# Designing a minibinder against GrdX

The target was the GrdX protein of Zhaonella formicivorans, or possibly one domain of it, and the binder was a 79-residue miniprotein.

Target sequence: MNTRCITNNPLVIKKGLPNIEPVDGNILSVLLAVESEILKGFKLLSHPMSSSIRPDIGPYKTILLSADAGDVDPESMHIIYSSIEYTENLLKNNTGAHWSKESLEDFQFIDLDIIQNFI

Starting binder: DKEEKIRKRFQEFQEIIMNDPKLYSFIEEALKEDKYDEKSIDKYVKKLQKQYGDLIGNDPKEFKRVFLYALTLIFQINN

The site on GrdX comprised a loop from Met49 to Ile57, another around Trp99, and a helical stretch from Glu102 to Ile114. Every structure and binding outcome here was computed, with nothing measured experimentally. Each mutant was built from the current lead, the best design up to that point, and compared with it. Swapped residues always belong to the binder, and their contact partners to the target.

## Mutant 1: Glu38Asp, Phe75Trp

Glu38, in helix 3, lay against target Trp99 and hydrogen-bonded to Ser100 and Ser103. Phe75, in helix 4, rested on Arg54. Compared with the starting design, the pair was predicted to enhance affinity, and this mutant became the current lead.

The shorter Asp38 kept the hydrogen bonds and fitted against Ser100, while Trp75 reached Met49 as well as Arg54. A snugger polar fit or a broader ring could explain the gain, but the swaps were not separated.

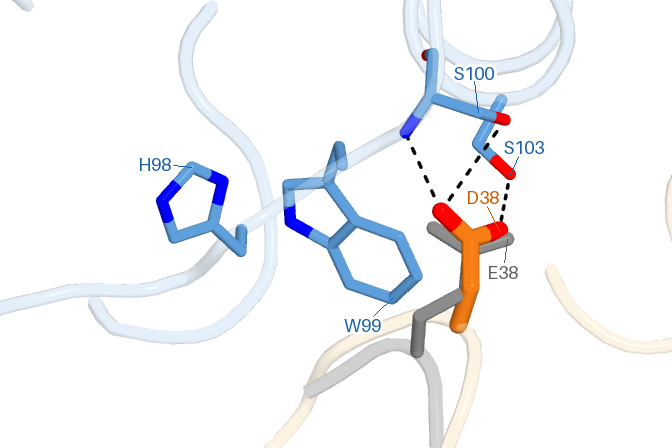
Glu38Asp near His98, Trp99, Ser100 and Ser103, with the old side chain gray, the new one orange and target residues blue. The close-ups each come from a single predicted structure, whose polar contacts are dashed; the description keeps to bonds found in a majority of the models.

## Mutant 2: Arg7Ser

Arg7, in the binder's N-terminal loop, only grazed target Asp113 and Gln116. The swap left predicted binding essentially unaltered and was not kept.

Ser7 hydrogen-bonded to both residues. Such bonds may gain little when they merely replace bonds to water.

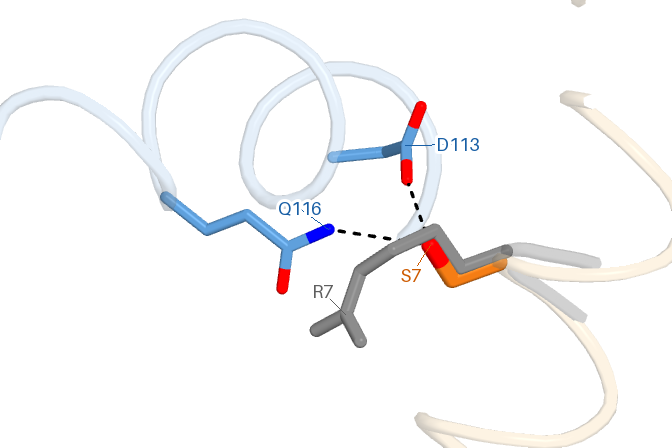
Arg7Ser beside target Asp113 and Gln116.

## Mutant 3: Glu3Pro, Asp37Asn, Asp38Glu

Glu3 formed a salt bridge with target Lys15 and touched Phe109 and Leu112. Asp37 skimmed His98 and Trp99, and Asp38 held the two serines. With these swaps, modelled binding was far worse, so the lead stood.

Pro3 retained only Phe109, Asn37 remained peripheral, and Glu38 kept its hydrogen bonds but lost the close fit against Ser100. The broken salt bridge and the longer acid were both plausible costs.

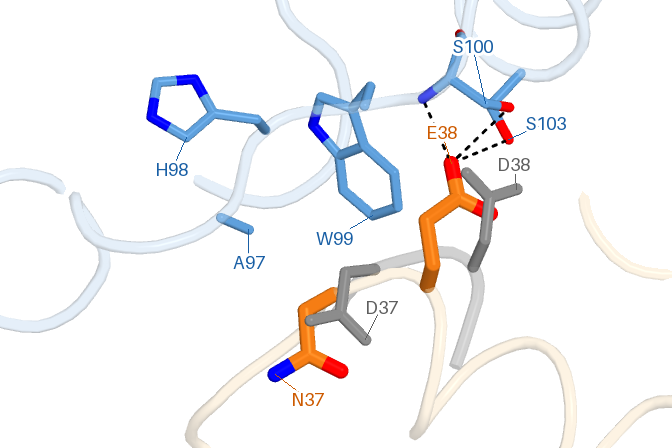
Asp38Glu and Asp37Asn near target Ala97, His98, Trp99, Ser100 and Ser103.

## Mutant 4: Arg7Lys, Arg65Lys, Trp75Gly

Arg7 had only glancing contacts, Arg65 in helix 4 paired with target Asp106, and Trp75 covered Met49 and Arg54. Set against the current lead, this mutant was expected to bind much more weakly and was discarded.

Lys65 preserved the salt bridge and Lys7 added one to Asp113, but Gly75 made no lasting contact. Replacing a large ring with a residue that destabilizes helices was the likeliest cause.

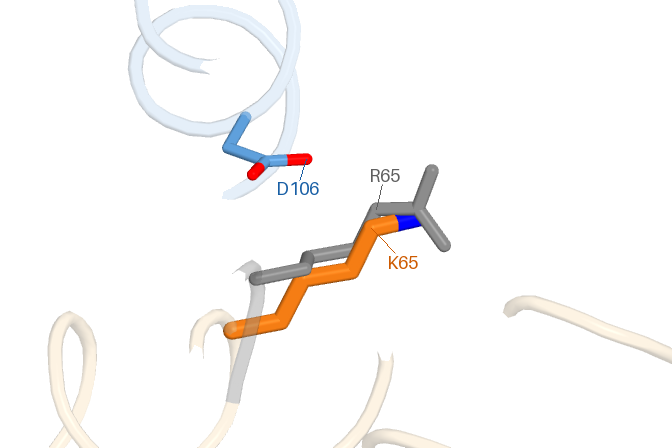
Arg65Lys beside target Asp106.

## Mutant 5: Ile6Phe, Leu31Val, Asp38Glu

Ile6 leaned on target Phe109, the backbone of Leu31 in helix 2 hydrogen-bonded to Arg54, and Asp38 engaged Ser100 and Ser103. Predicted binding was severely impaired, and none of the swaps was retained.

Phe6 still met Phe109, Val31 lost its link to Arg54, and Glu38 again fitted Ser100 less closely. Valine's branching may have disturbed helix 2, though any of the swaps could have contributed.

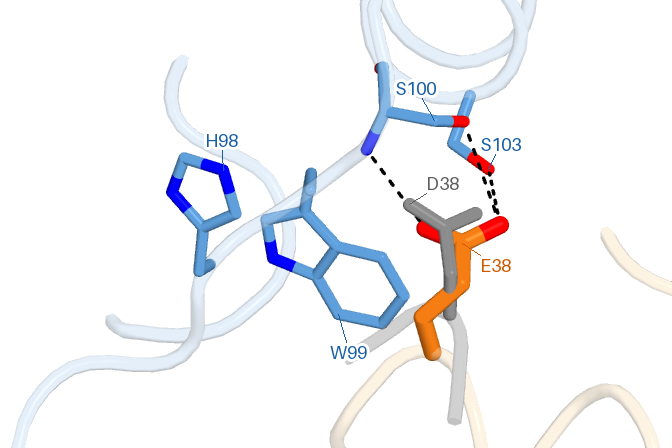
Asp38Glu near target His98, Trp99, Ser100 and Ser103.

## Mutant 6: Glu3Gln, Arg65Tyr, Thr72Ile

Glu3 and Arg65 formed salt bridges with target Lys15 and Asp106, respectively, while Thr72 in helix 4 touched Ile53 and Ile110. The computed result was a setback, leaving the lead unchanged.

Gln3 kept only Phe109. Tyr65 hydrogen-bonded to Asp106 and reached Phe109 and Ile110, and Ile72 lay against Ser52, Ile53 and Ile114. The added nonpolar contact may not have repaid the lost charges, even though binder Lys61 now paired with Asp106.

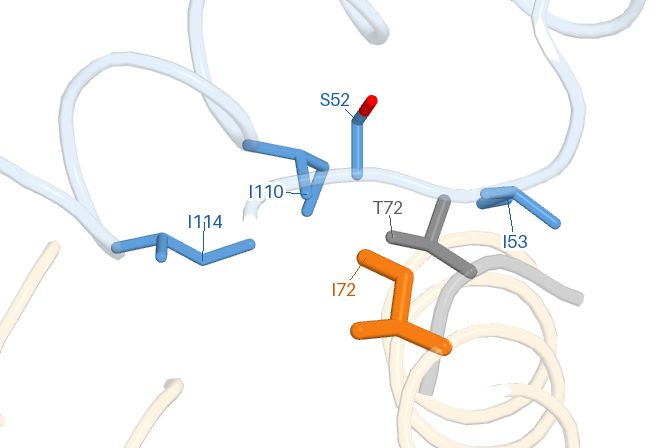
Thr72Ile among target Ser52, Ile53, Ile110 and Ile114.

## Mutant 7: Leu31Phe, Lys64Glu, Tyr69Glu

Leu31 bonded to target Arg54 through its backbone. In helix 4, Lys64 hydrogen-bonded to Ser103 and Tyr69 rested on Ile110. The swaps were predicted to reduce affinity sharply and were dropped.

No reliable binding position emerged, so new contacts could not be assigned. Placing acids near the target's Glu102, Asp106 and Asp113 may have caused repulsion.

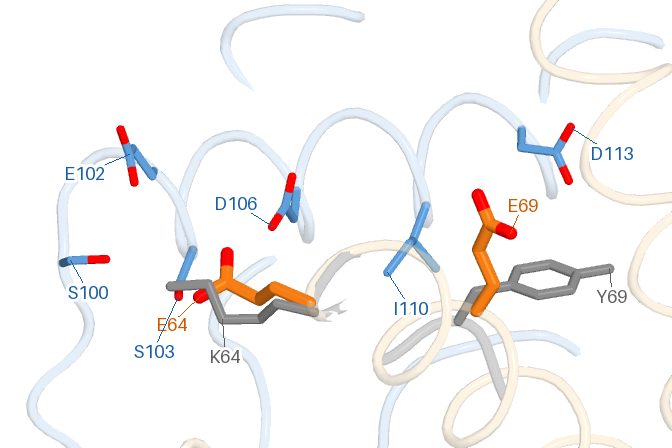
Lys64Glu and Tyr69Glu laid onto the earlier design's pose, near target Glu102, Ser103, Asp106, Ile110 and Asp113.

## Mutant 8: Lys2Met, Tyr36Asn, Asp38Leu

Lys2 touched target Phe109. Tyr36, in a binder loop, hydrogen-bonded to Arg54 and contacted Ile57 and Trp99, while Asp38 held the serines. These swaps produced much weaker predicted binding and were not kept.

The modelled placement was too uncertain to interpret. Leucine's side chain cannot accept hydrogen bonds, however, which made position 38 a reasonable suspect.

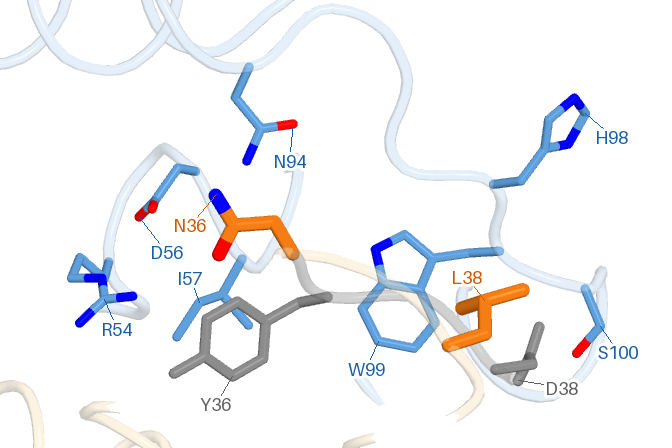
Tyr36Asn and Asp38Leu laid onto the earlier design's pose, near target Arg54, Ile57, Trp99 and Ser100.

## Mutant 9: Tyr69Leu

The ring of Tyr69 lay on target Ile110. With leucine in its place, computed binding was worse, and tyrosine stayed.

Leu69 touched the same residue, so the contacts did not explain the loss. Tyrosine's greater reach may have mattered, since it hydrogen-bonded to Asp113 in the models of mutants 4 and 5.

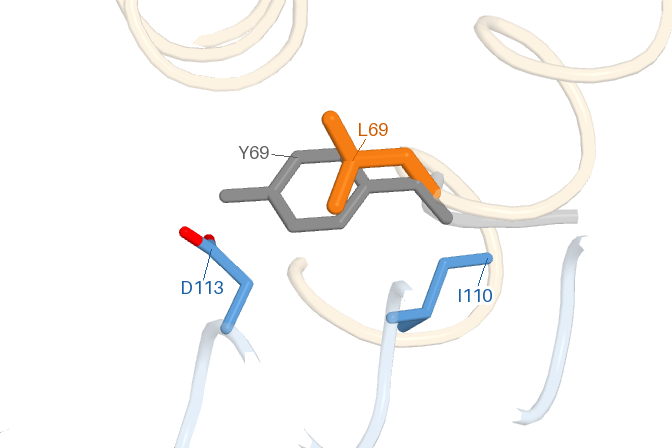
Tyr69Leu near target Ile110 and Asp113.

## Mutant 10: Ile41Trp

Ile41, in helix 3, sat against target Trp99. Relative to the current lead, this mutant was predicted to bind far more weakly and was set aside.

Trp41 reached Phe107 as well as Trp99, but the binder's distant Lys2, Glu3 and Phe10 each lost a contact. The bulky ring probably crowded this spot and shifted the binder.

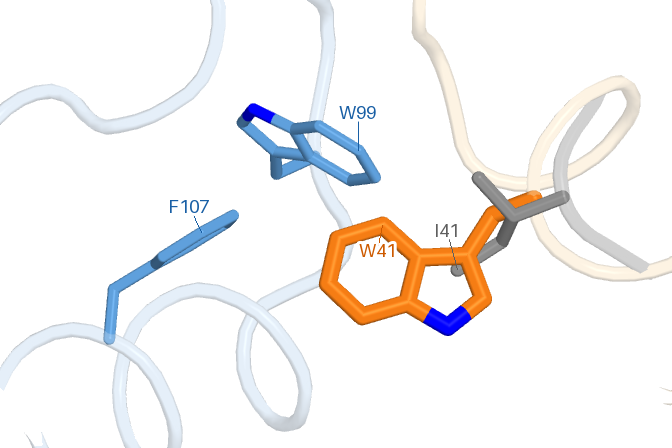
Ile41Trp beside target Trp99 and Phe107.

## Mutant 11: Glu33Ile, Tyr69Phe

Glu33, in a binder loop, brushed target Arg54, and Tyr69 rested on Ile110. Modelled binding was impaired, so the lead was retained.

Both replacements kept those contacts, although binder Tyr36 lost its hydrogen bond to Arg54. Like leucine, phenylalanine lacks a hydroxyl to offer Asp113, but removing an acid near Arg54 could also have hurt.

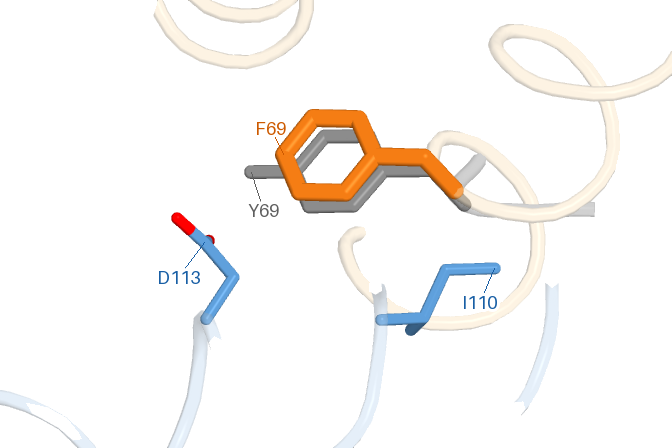
Tyr69Phe near target Ile110 and Asp113.

## Mutant 12: Phe10Met, Asp38Glu

Phe10, in helix 1, covered target Phe109, Ile110 and Asp113, while Asp38 lay against Trp99 and bonded to the serines. The prediction was a large setback, and neither swap was kept.

Met10 had no persistent partner, and Glu38 kept only its hydrogen bonds. Flexible methionine may have been a poor substitute for a flat ring. Every return to Glu38 had fared badly, but always alongside other swaps.

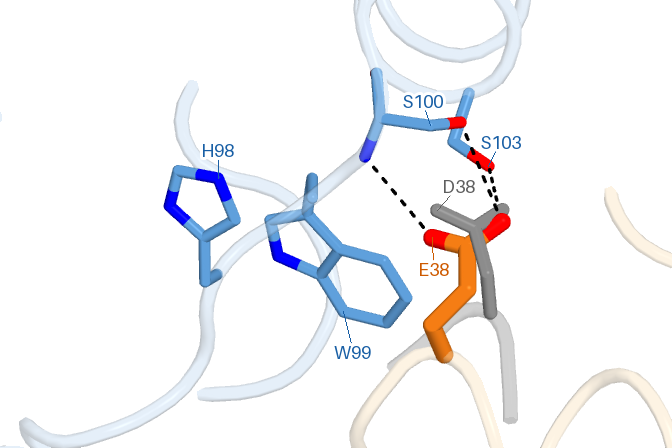
Asp38Glu beside target His98, Trp99, Ser100 and Ser103.

## Mutant 13: Ile6Val, Leu68Val

Ile6 touched target Phe109, and Leu68 in helix 4 lay against Trp99 and Phe107. Shortening both was predicted to lower affinity greatly, and the lead stood.

Val6 retained its partner, whereas Val68 contacted Phe107 and Ile110 but no longer Trp99. The smaller side chain probably underfilled this aromatic patch, although its effect was not isolated.

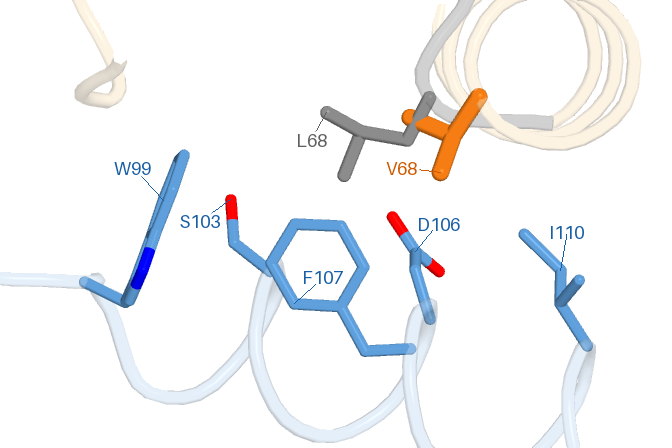
Leu68Val among target Trp99, Ser103, Asp106, Phe107 and Ile110.

## Mutant 14: Glu33Met, Asp38Met, Lys61His

Glu33 grazed target Arg54, Asp38 bonded to Ser100 and Ser103, and Lys61 in helix 4 formed a salt bridge with Glu102. The swaps yielded far weaker computed binding and were discarded.

Met33 remained marginal, Met38 touched only Trp99, and His61 met Glu102 without a salt bridge. Binder Lys64 also lost its bond to Ser103. Dismantling this polar network was the likely cost.

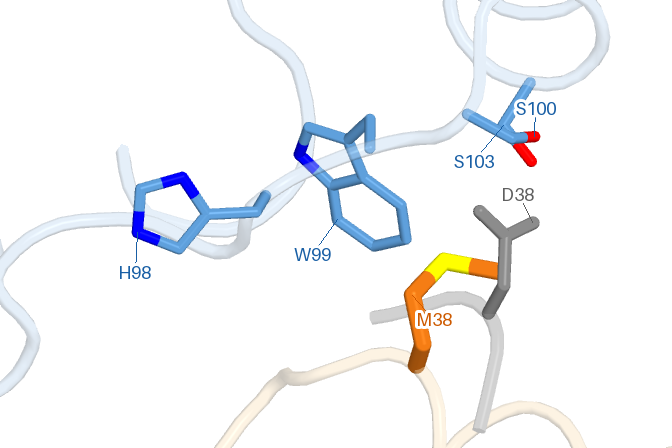
Asp38Met near target His98, Trp99, Ser100 and Ser103.

## Mutant 15: Tyr36Val

Tyr36 hydrogen-bonded to target Arg54 and lay against it, Ile57 and Trp99. With valine there, predicted binding was better, and this mutant became the current lead.

Val36 touched only Ile57. Elsewhere, binder Leu68 gained contact with Ser103 and Asp106, and Arg7 hydrogen-bonded to Gln116. A compact nonpolar residue may have let the binder settle more closely.

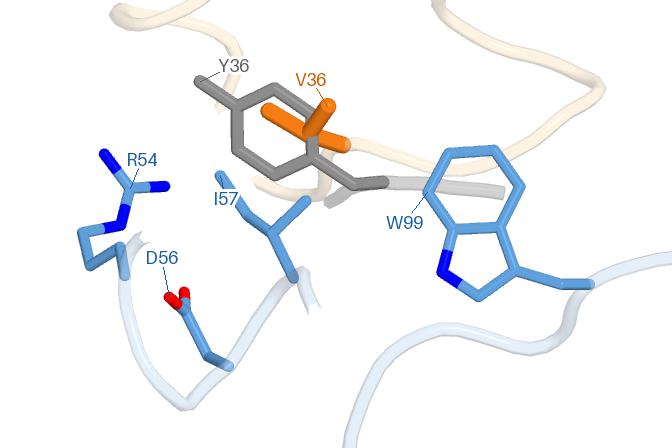
Tyr36Val near target Arg54, Asp56, Ile57 and Trp99.

## Mutant 16: Ile74Val

Ile74, in helix 4, had no regular partner on the target. The mutant and the current lead were expected to bind about equally, so isoleucine stayed.

Val74 made no lasting contact either, consistent with a conservative swap outside the interface.

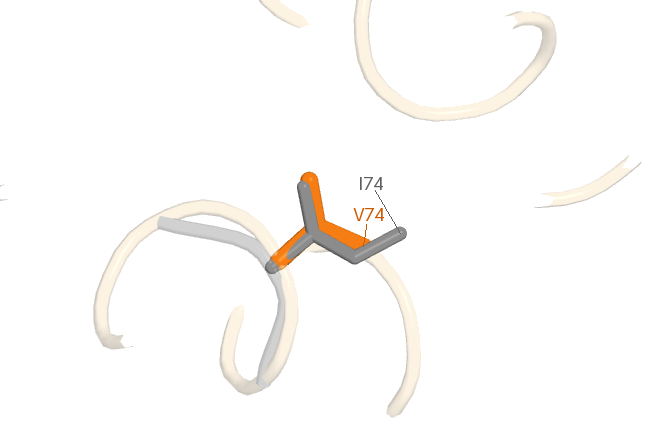
Ile74Val, with no target residue close enough to draw.

## Mutant 17: Ile6Met, Arg7Ser, Gln76Ile

Ile6 touched target Phe109, Arg7 hydrogen-bonded to Gln116, and Gln76 in helix 4 bonded to the backbone of Ser50 and Ser51. Predicted binding improved, and all three swaps passed into the new lead.

Met6 kept Phe109, Ser7 lost contact, and Ile76 lay along Ser50, Ser51 and Ser52. Binder Arg65 and Tyr69 reached Phe109, and Tyr69 hydrogen-bonded to Asp113. Since Arg7Ser alone had been neutral earlier, better packing at position 6 or 76 seemed the likelier cause.

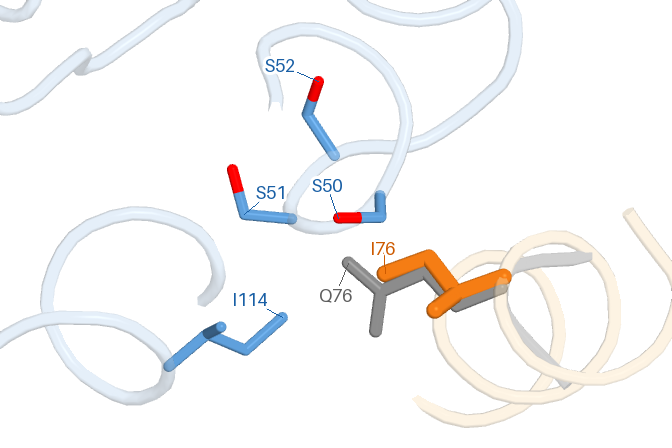
Gln76Ile near target Ser50, Ser51, Ser52 and Ile114.

## Mutant 18: Glu4Gln

Glu4, in the N-terminal loop, only skimmed target Phe109. The swap was computed to be neutral and was not adopted.

Gln4 had no steady partner, suggesting that charge mattered little at this edge.

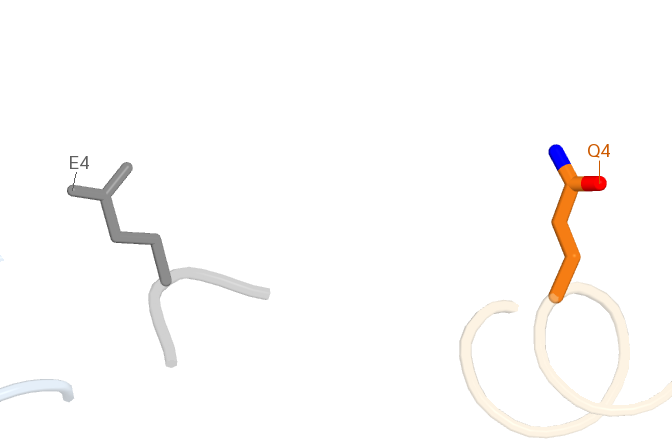
Glu4Gln, with the old binder laid onto the new pose and no target residue close enough to draw.

## What the predictions favored

The best design was mutant 17, which carried Ile6Met, Arg7Ser, Tyr36Val, Glu38Asp, Phe75Trp and Gln76Ile. Its interface was modelled with confidence, and it was predicted to bind far better than the starting design.

Final binder: DKEEKMSKRFQEFQEIIMNDPKLYSFIEEALKEDKVDDKSIDKYVKKLQKQYGDLIGNDPKEFKRVFLYALTLIWIINN

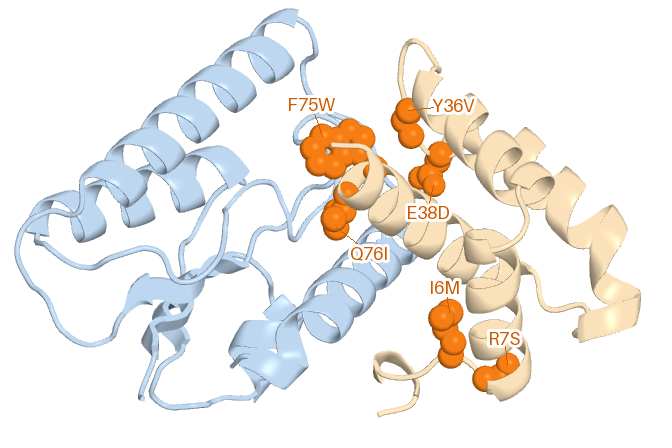
The final complex, with the target pale blue, the binder pale orange and side chains that differ from the start as orange spheres.

Helix 4 carried most of the interface. The predictions favored leucine at binder position 68 against target Trp99 and Phe107, and tyrosine at 69 over Ile110 and within reach of Asp113. Tryptophan at 75 and isoleucine at 76 covered the loop from Ser50 to Arg54, though neither was tested alone. Lys61, Lys64 and Arg65 offered positive charge to the target's Glu102, Ser103 and Asp106.

Outside that helix, the preferred designs had a short acid at 38 for target Ser100 and Ser103, and modest nonpolar side chains at 36 and 41 for Ile57 and Trp99. They also retained Phe10 and Leu31, whose backbone bonded to Arg54.

The clearest swaps to avoid were a bulky ring at 41 and leucine at 69. Combined mutants also argued against nonpolar residues at 38, shrinking 68 or 75, and acids facing the target's acidic helix. Throughout, the predictions appeared to favor well-fitted side chains over simply adding contacts.